# Shaping a nanobody against a ComN-like regulator

The target is a ComN-like post-transcriptional regulator from Paenibacillaceae, possibly a single domain of the full protein. The site of interest is a helical surface with both polar and hydrophobic side chains. The binder is a 122-residue nanobody, numbered sequentially along its chain, with three variable loops called CDR1, CDR2 and CDR3.

Target sequence: MNILPIHERLAELWTIRIRRQLTGDEQADFEHCLAVNAMHIRQLANLHNLSLIASMVQDVEWQHEICQRLEKLSGQPPGSPQT

Starting nanobody: QVQLQESGGGLVQAGGSLRLSCAASGRISSNDLFGWFRQAPGKEREFVAAVQWSDGTTYNADSVKGRFTISRDNAKNTVSLQMNSLKPEDTAVYYCAAIQRDFYSGSTNIYWGQGTQVTVSS

Co-folded model of the target and the binder:
């Protein structure tokens, strides 16, 4: 499982701010990372909502598309085709 | 949690138009998906259309593409379904639905309105 760069930067900035005030550039990075994360989470949430609909109507092609989009968006390793 | 009330159903002639409305109250999140499903007598519930609450992105079932348009109004907390070129096979009870993710459990849940009857006569 890959760690998203924005999450790694958020963790770093949080650790810094415990010890001192963030610089102006660091604060801007913090706010940028939060904005990107919010957009990322909204996209993930939408795909999970659509997954419920696709499952309820048994649309396998749509379920497959949603799974592919979830894998790309989450930054997870490519879905291992395990036999 | 979220409460949904449909309106706008009725009797219409084939080829006609009808606009359904769904008033949402209670818990609403920007990450919610709202939609319409329908159920004709003796048939299973069928997906019609959905809209993402935050940005208005829409999804339509193939059977209604080009004829039905879903939209939402964040200020009024309403979701609408404009139905054009209606056919007798569109006759059904139409349900408003809210698809919400529970952030604490990670589960996705669906909540339903009471339904509104649409009847398309030939």
């Amino acid at each position: 499982m890959n760690i998203l760069p924005i999450h790694e930067r958020l963790a770093e900035l949080w650790t810094i701010r415990i010890r001192r005030q963030l610089t102006g550039d660091e604060q801007a990075d913090f706010e940028h990372c939060l904005a990107v994360n919010a957009m990322h989470i909204r996209q993930l949430a939408n795909l999970h909502n659509l997954s419920l609909i696709a499952s309820m109507v048994q649309d396998v092609e749509w379920q497959h598309e949603i799974c592919q989009r979830l894998e790309k968006l989450s930054g997870q390793p490519p879905g291992s085709p395990q036999t | 949690q979220v409460q949904l009330q449909e309106s706008g159903g009725g009797l219409v002639q084939a080829g006609g138009s009808l606009r359904l409305s769904c008033a949402a109250s209670g818990r609403i999140s920007s990450n919610d998906l709202f939609g319409w499903f329908r159920q004709a007598p003796g048939k299973e519930r069928e997906f019609v259309a959905a809209v993402q609450w935050s940005d208005g992105t829409t999804y339509n079932a193939d059977s209604v593409k080009g004829r039905f348009t879903i939209s939402r109004d964040n200020a009024k907390n309403t979701v609408s379904l404009q139905m054009n070129s209606l056919k007798p096979e569109d006759t059904a009870v139409y349900y408003c639905a809210a698809i919400q993710r529970d952030f604490y459990s990670g589960s996705t849940n669906i909540y339903w309105g009471q339904g509104t009857q649409v009847t398309v006569s030939s």

Every structure and binding effect here is predicted by computer, and none is measured in a laboratory. Each mutant is built on, and compared with, the best design so far, called the current lead. The starting nanobody takes that role first, although the model cannot place it reliably on the target.

## CDR3 and the helical surface

Does a mutant with isoleucine 99 to valine and arginine 101 to aspartate, both in CDR3, outperform the starting nanobody?

Result: No, it is predicted to underperform. One substitution trims a hydrophobic side chain and the other reverses a charge. Neither design settles into a reliable pose, so contacts cannot explain the decline.

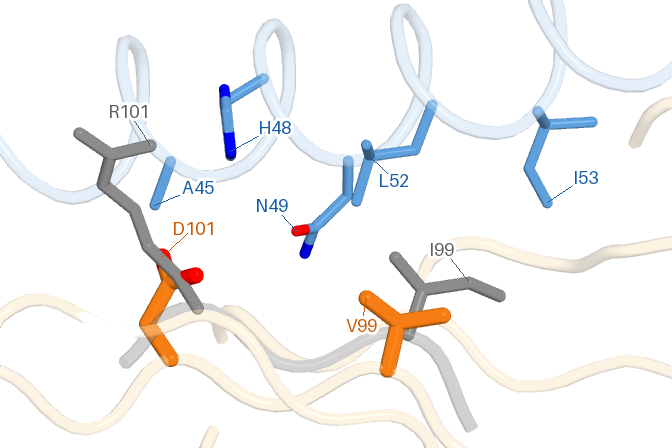
Isoleucine 99 to valine and arginine 101 to aspartate near the target's Ala45, His48, Asn49, Leu52 and Ile53, with old side chains gray, new ones orange and target residues blue. Only one of the repeated predictions is pictured each time, with dashes for its possible hydrogen bonds; some don't hold up in repeat predictions, and the text doesn't count them.

Does isoleucine 99 to valine alone strengthen binding?

Result: No, predicted binding stays about the same, and the substitution is left behind. The model now places Val99 against the target's Asn49 and Ile53. Since valine is tolerated, aspartate is the likelier cause of the previous decline.

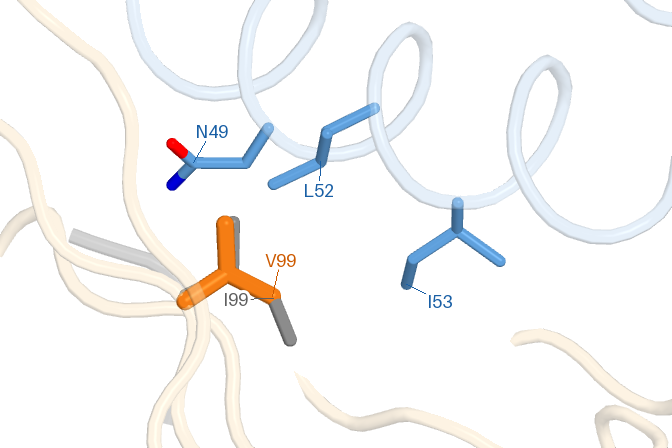
Isoleucine 99 to valine, with the target's Asn49, Leu52 and Ile53.

Does the nanobody bind better with isoleucine 110 to proline, further along CDR3?

Result: Yes, it is predicted to bind better, and this mutant becomes the current lead. A defined pose appears, with Pro110 resting on the target's Met56. Proline offers a compact nonpolar surface and restricts the backbone, which may hold the loop in a useful shape.

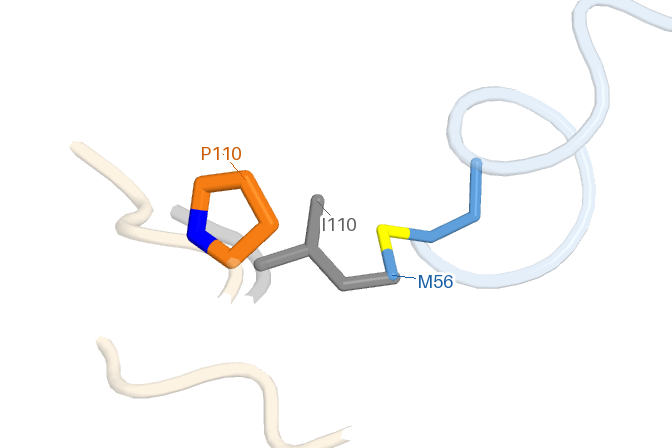
Isoleucine 110 to proline beside the target's Met56, with the old binder overlaid on the new pose.

## CDR2, CDR3 and the target's asparagines

Would tyrosine 59 to glycine in CDR2, together with arginine 101 to glutamate, disrupt binding?

Result: Yes, predicted binding is severely disrupted. In the current lead, Tyr59 hydrogen-bonds to the target's Asn46 and Asn49 and lies against Leu50 and Ile53, while the nanobody's Arg101 hydrogen-bonds to Asn49 and touches Leu52. The mutant has no dependable pose. Removing the ring or reversing the charge could each be responsible.

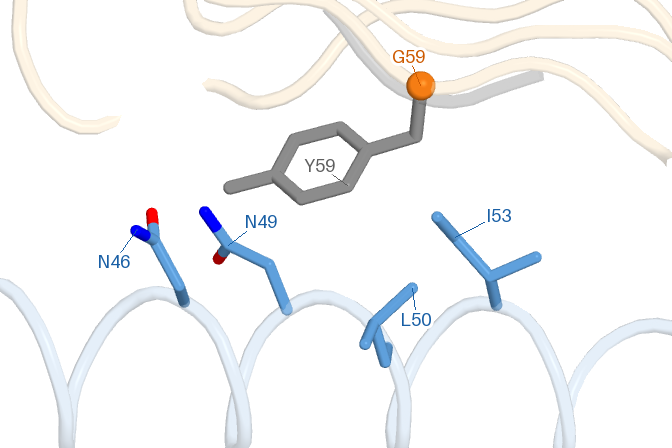
Tyrosine 59 to glycine, overlaid on the earlier pose, with the target's Asn46, Asn49, Leu50 and Ile53.

What does arginine 101 to tyrosine do to binding?

Result: It strengthens predicted binding and joins Pro110 in the current lead. Arginine's contacts give way to a ring lying on the target's Ala45 and His48, with a backbone hydrogen bond to Asn49. Alanine's small side chain plausibly leaves room for a flat aromatic partner.

The pose also shifts. The nanobody's Asn31 gains contacts with the target's Ala45 and Asn49, and its Gln52 with Asn46, while framework contacts with the target's Ile53, Val57 and Trp62 are lost. The benefit may therefore extend beyond the ring itself.

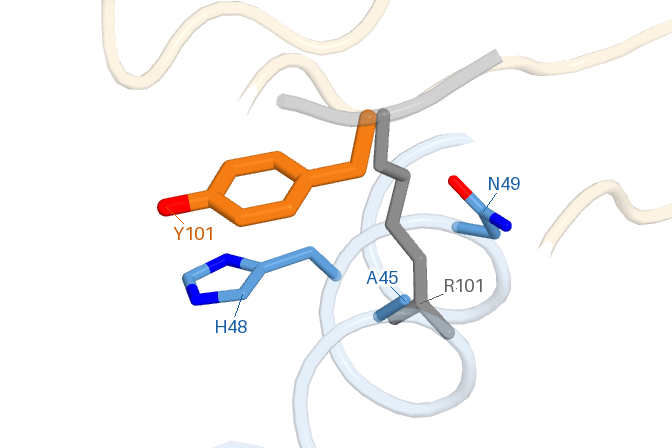
Arginine 101 to tyrosine, with the target's Ala45, His48 and Asn49 and the old binder overlaid on the new pose.

Does the isoleucine 99 to phenylalanine mutant outperform the current lead?

Result: No, they are predicted to perform alike, so isoleucine stays. Phe99 keeps the backbone hydrogen bond to the target's Asn49 and the packing against Asn49, Leu52 and Ile53, and also reaches Met56. The nanobody's Thr108 gains hydrogen bonds to the target's Asn49 and His48 backbone. Added contacts do not guarantee an advantage.

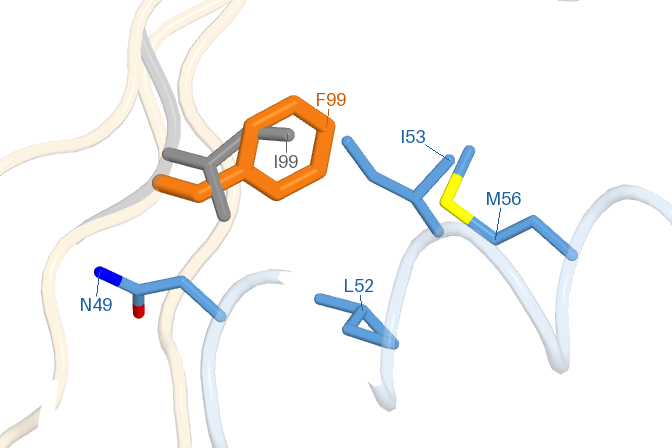
Isoleucine 99 to phenylalanine, with the target's Asn49, Leu52, Ile53 and Met56.

Do glutamine 52 to asparagine in CDR2 and tyrosine 101 to asparagine strengthen binding?

Result: No, predicted binding gets much weaker, and the model no longer finds a reliable pose. Gln52 in the current lead touches the target's Asn46, and Tyr101 covers Ala45 and His48. Both replacements are smaller and may fall short of those partners, though their effects cannot be separated.

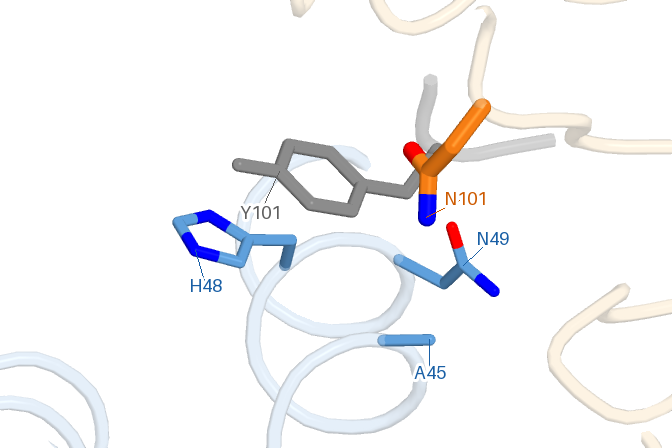
Tyrosine 101 to asparagine, overlaid on the earlier pose, with the target's Ala45, His48 and Asn49.

## CDR1, CDR2 and their neighbors

Does the nanobody bind better with leucine 33 to tyrosine in CDR1?

Result: No, it is predicted to bind far worse. Tyr33 retains leucine's packing on the target's Asn49, Leu50 and Ile53 and even adds a hydrogen bond to Asn46. However, the nanobody's Gln52 loses its contact with that asparagine, and its Ile99 loses the backbone hydrogen bond to Asn49. The larger ring may crowd its neighbors out of position.

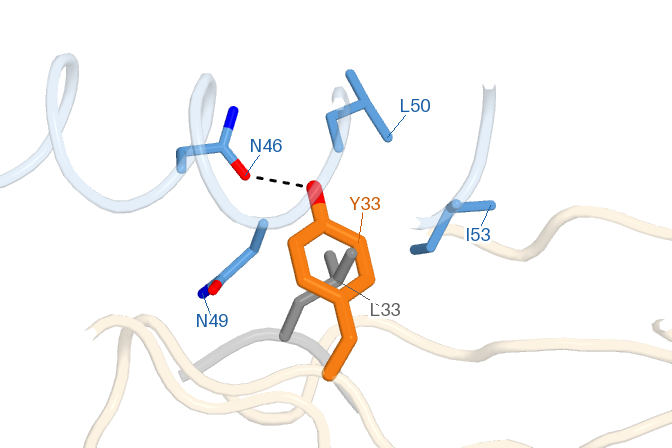
Leucine 33 to tyrosine, with the target's Asn46, Asn49, Leu50 and Ile53.

Would serine 54 to glycine in CDR2 disrupt binding?

Result: No, predicted binding looks undisturbed, and the current lead is unchanged. Ser54 rests against the target's Arg42, whereas glycine only grazes it. That side-chain contact appears dispensable.

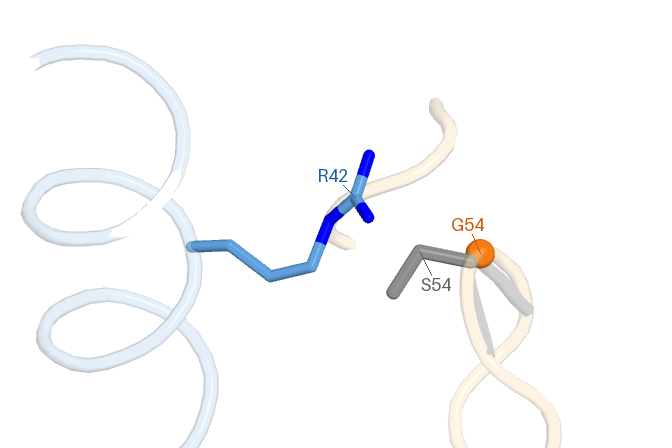
Serine 54 to glycine, with the target's Arg42.

What does threonine 57 to serine, also in CDR2, do to binding?

Result: Nothing notable; predicted binding holds steady, and threonine stays. Neither residue makes lasting contact with the target, so losing a methyl group here probably matters little.

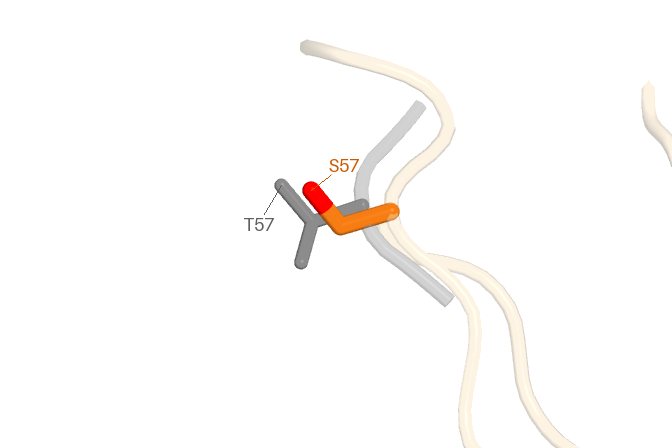
Threonine 57 to serine, with no target residue near enough to be shown.

Does a mutant combining serine 54 to glycine with isoleucine 99 to phenylalanine outperform the current lead?

Result: Yes, it is predicted to outperform, and both substitutions are carried forward. Gly54 again only brushes the target's Arg42, and Phe99 keeps isoleucine's contacts with Asn49, Leu52 and Ile53. Elsewhere, the nanobody's Gln52 reaches the target's Arg42, framework Phe47 meets Trp62, and Thr108 hydrogen-bonds to the His48 backbone. The nanobody's Leu33 loses touch with Ile53.

Neither substitution helps alone, so the gain belongs to the pair. Perhaps a more flexible CDR2 lets the interface settle around the larger ring.

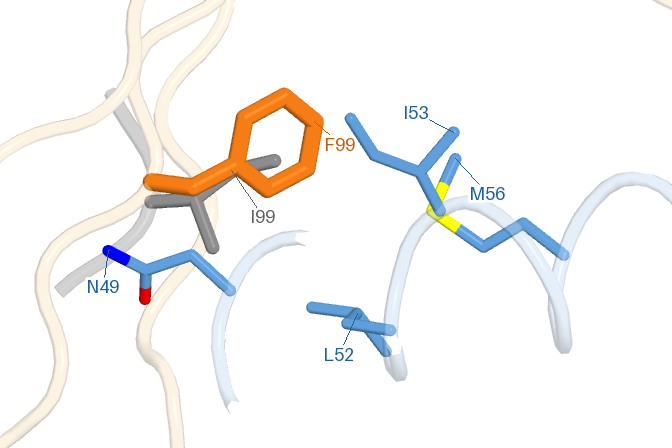
Isoleucine 99 to phenylalanine, with the target's Asn49, Leu52, Ile53 and Met56.

## The loops around the target's Asn49

Do leucine 33 to tyrosine and, in CDR3, threonine 108 to tyrosine strengthen binding?

Result: No, predicted binding gets weaker. Tyr33 hydrogen-bonds to the target's Asn46 and Asn49, but Tyr108 gives up threonine's bond to the His48 backbone and trades Leu52 for Ile53. The pose shifts, bringing the nanobody's Asp55 into a salt bridge with the target's Arg42 while its Asn31 loses Ala45 and Asn49. Crowding at position 33 is again plausible, although either ring could contribute.

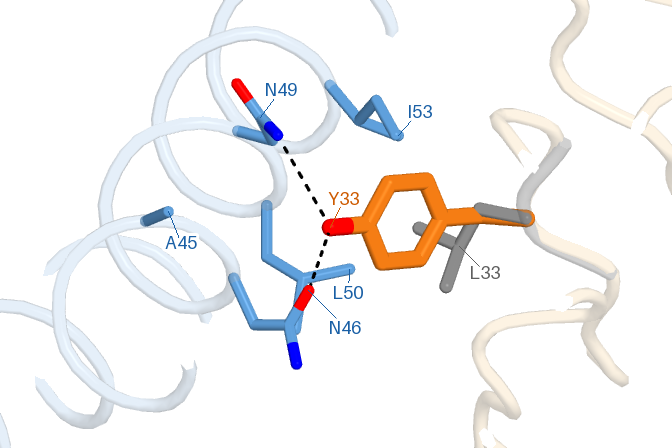
Leucine 33 to tyrosine, with the target's Ala45, Asn46, Asn49, Leu50 and Ile53 and the old binder overlaid on the new pose.

Does the nanobody bind better with tyrosine 59 to arginine and phenylalanine 99 to methionine?

Result: No, it is predicted to bind worse. Arg59 touches the target's Trp62, abandoning tyrosine's hydrogen bond to Asn46 and packing on Leu50. The nanobody's Gln52 also loses Arg42. Met99 preserves phenylalanine's contacts and adds the target's Met56, which makes position 59 the likelier culprit without proving it.

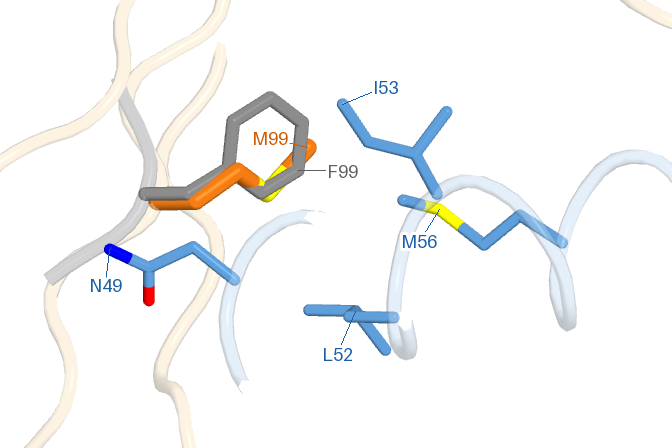
Phenylalanine 99 to methionine, with the target's Asn49, Leu52, Ile53 and Met56.

Would leucine 33 to valine with threonine 108 to arginine disrupt binding?

Result: Yes, the predicted disruption is large. Val33 still touches the target's Asn49 and Leu50, but Arg108 keeps only Leu52, losing threonine's hydrogen bonds to His48 and Asn49. The nanobody's Tyr59 loses its bond to Asn46, and its Tyr101 leaves Ala45. A long, charged side chain may fit poorly where threonine sits close to the helix, though valine may share the blame.

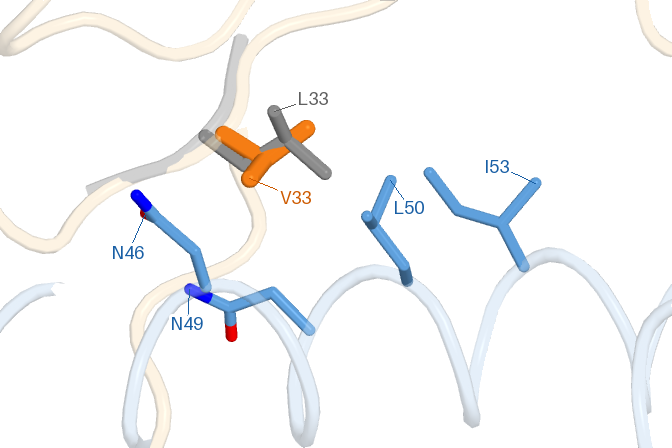
Leucine 33 to valine, with the target's Asn46, Asn49, Leu50 and Ile53.

## The surface from the target's Ile41 to Met56

What do asparagine 31 to aspartate in CDR1 and phenylalanine 103 to tyrosine in CDR3 do to binding?

Result: They weaken predicted binding. Asp31 keeps asparagine's contacts and adds a salt bridge to the target's Arg42, which the nanobody's Gln52 no longer touches. Phe103 covers the target's Ile41, Leu44 and Ala45, but Tyr103 reaches only Ile41. A hydroxyl may suit this nonpolar patch poorly, though neither substitution is tested alone.

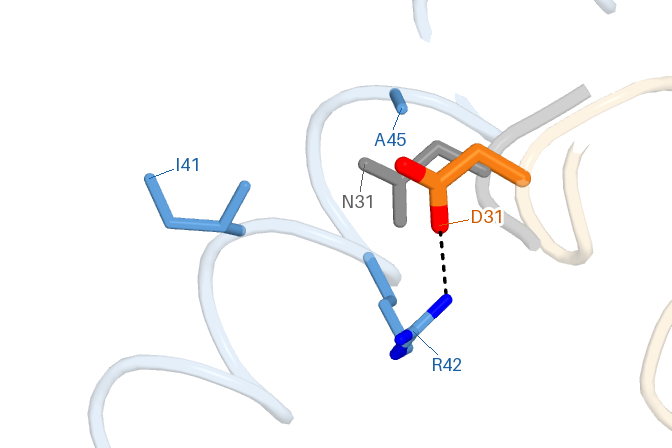
Asparagine 31 to aspartate, with the target's Ile41, Arg42 and Ala45.

Does a mutant with phenylalanine 99 to methionine and tyrosine 101 to glutamine outperform the current lead?

Result: No, it is predicted to underperform by a wide margin. The pose shifts, leaving Met99 on the target's Leu52 and Met56 and Gln101 just skimming His48. Both positions lose their backbone hydrogen bonds to the target's Asn49, as does the nanobody's Asn31. Met99 keeps that bond in the earlier mutant that retains Tyr101, which suggests that the tyrosine helps seat the loop.

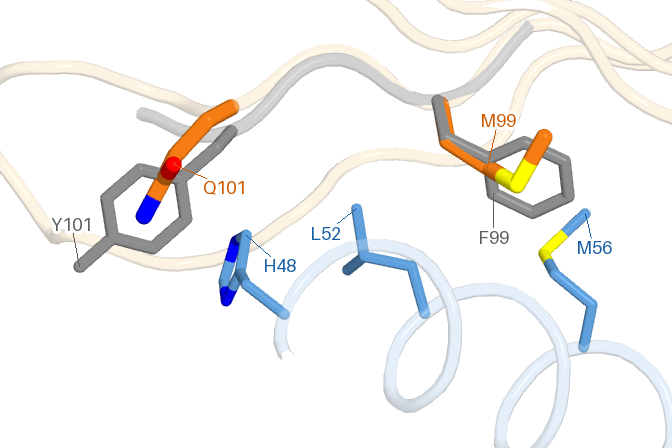
Phenylalanine 99 to methionine and tyrosine 101 to glutamine, with the target's His48, Leu52 and Met56 and the old binder overlaid on the new pose.

Does serine 30 to glutamine in CDR1 strengthen binding?

Result: No, predicted binding stays about the same, and serine remains. Both side chains make only glancing contact with the target's Arg42, so the extra length seems to find no useful partner.

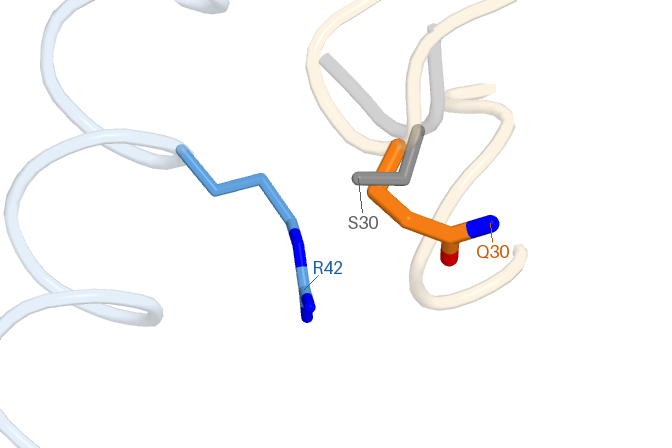
Serine 30 to glutamine, with the target's Arg42.

## The whole interface

The best design carries serine 54 to glycine, isoleucine 99 to phenylalanine, arginine 101 to tyrosine and isoleucine 110 to proline. It is predicted to bind far better than the starting nanobody, with moderate confidence in the modelled interface.

Final nanobody: QVQLQESGGGLVQAGGSLRLSCAASGRISSNDLFGWFRQAPGKEREFVAAVQWGDGTTYNADSVKGRFTISRDNAKNTVSLQMNSLKPEDTAVYYCAAFQYDFYSGSTNPYWGQGTQVTVSS

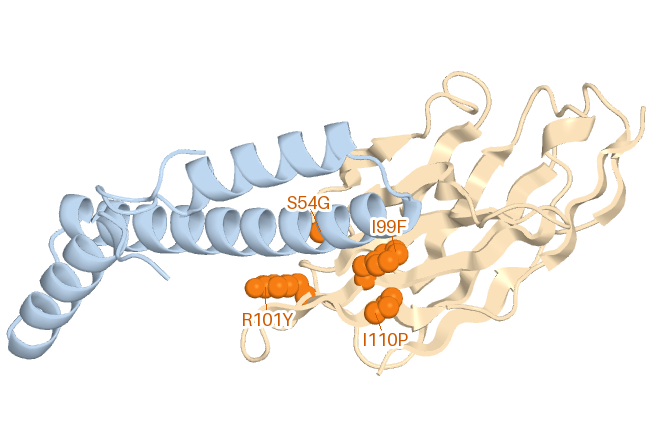
The final complex, with the target pale blue, the nanobody pale orange and side chains that differ from the start shown as orange spheres.

What does this target want from a binder? The predictions favor hydrogen bonds centered on the target's Asn49, surrounded by aromatic and nonpolar packing. That asparagine takes backbone hydrogen bonds involving the nanobody's Asn31, Phe99 and Tyr101, and another bond from the small, polar Thr108.

On one side, the predictions favor the nanobody's Tyr101 over the target's Ala45 and His48, and Phe103 on the Ile41 and Leu44 patch. On the other, they favor hydrophobic cover for the target's Leu52, Ile53, Met56 and Trp62. The nanobody supplies it through Phe99, which helps when paired with Gly54, through Pro110, now resting on Leu52, and through the untested framework residues Phe37, Phe47 and Trp112. Between these regions, its medium-sized Leu33 and its Tyr59 lie on the target's Leu50, with the tyrosine also hydrogen-bonding to Asn46.

The clearest predicted liability is tyrosine at nanobody position 33. Acidic or amide side chains at 101, bulky ones at 108 and removal of Tyr59 also look unfavorable, though that evidence comes from paired substitutions. Both mutants that gain a salt bridge to the target's Arg42 fare worse overall, so the predictions favor preserving the fit along the helix over adding a contact at its expense.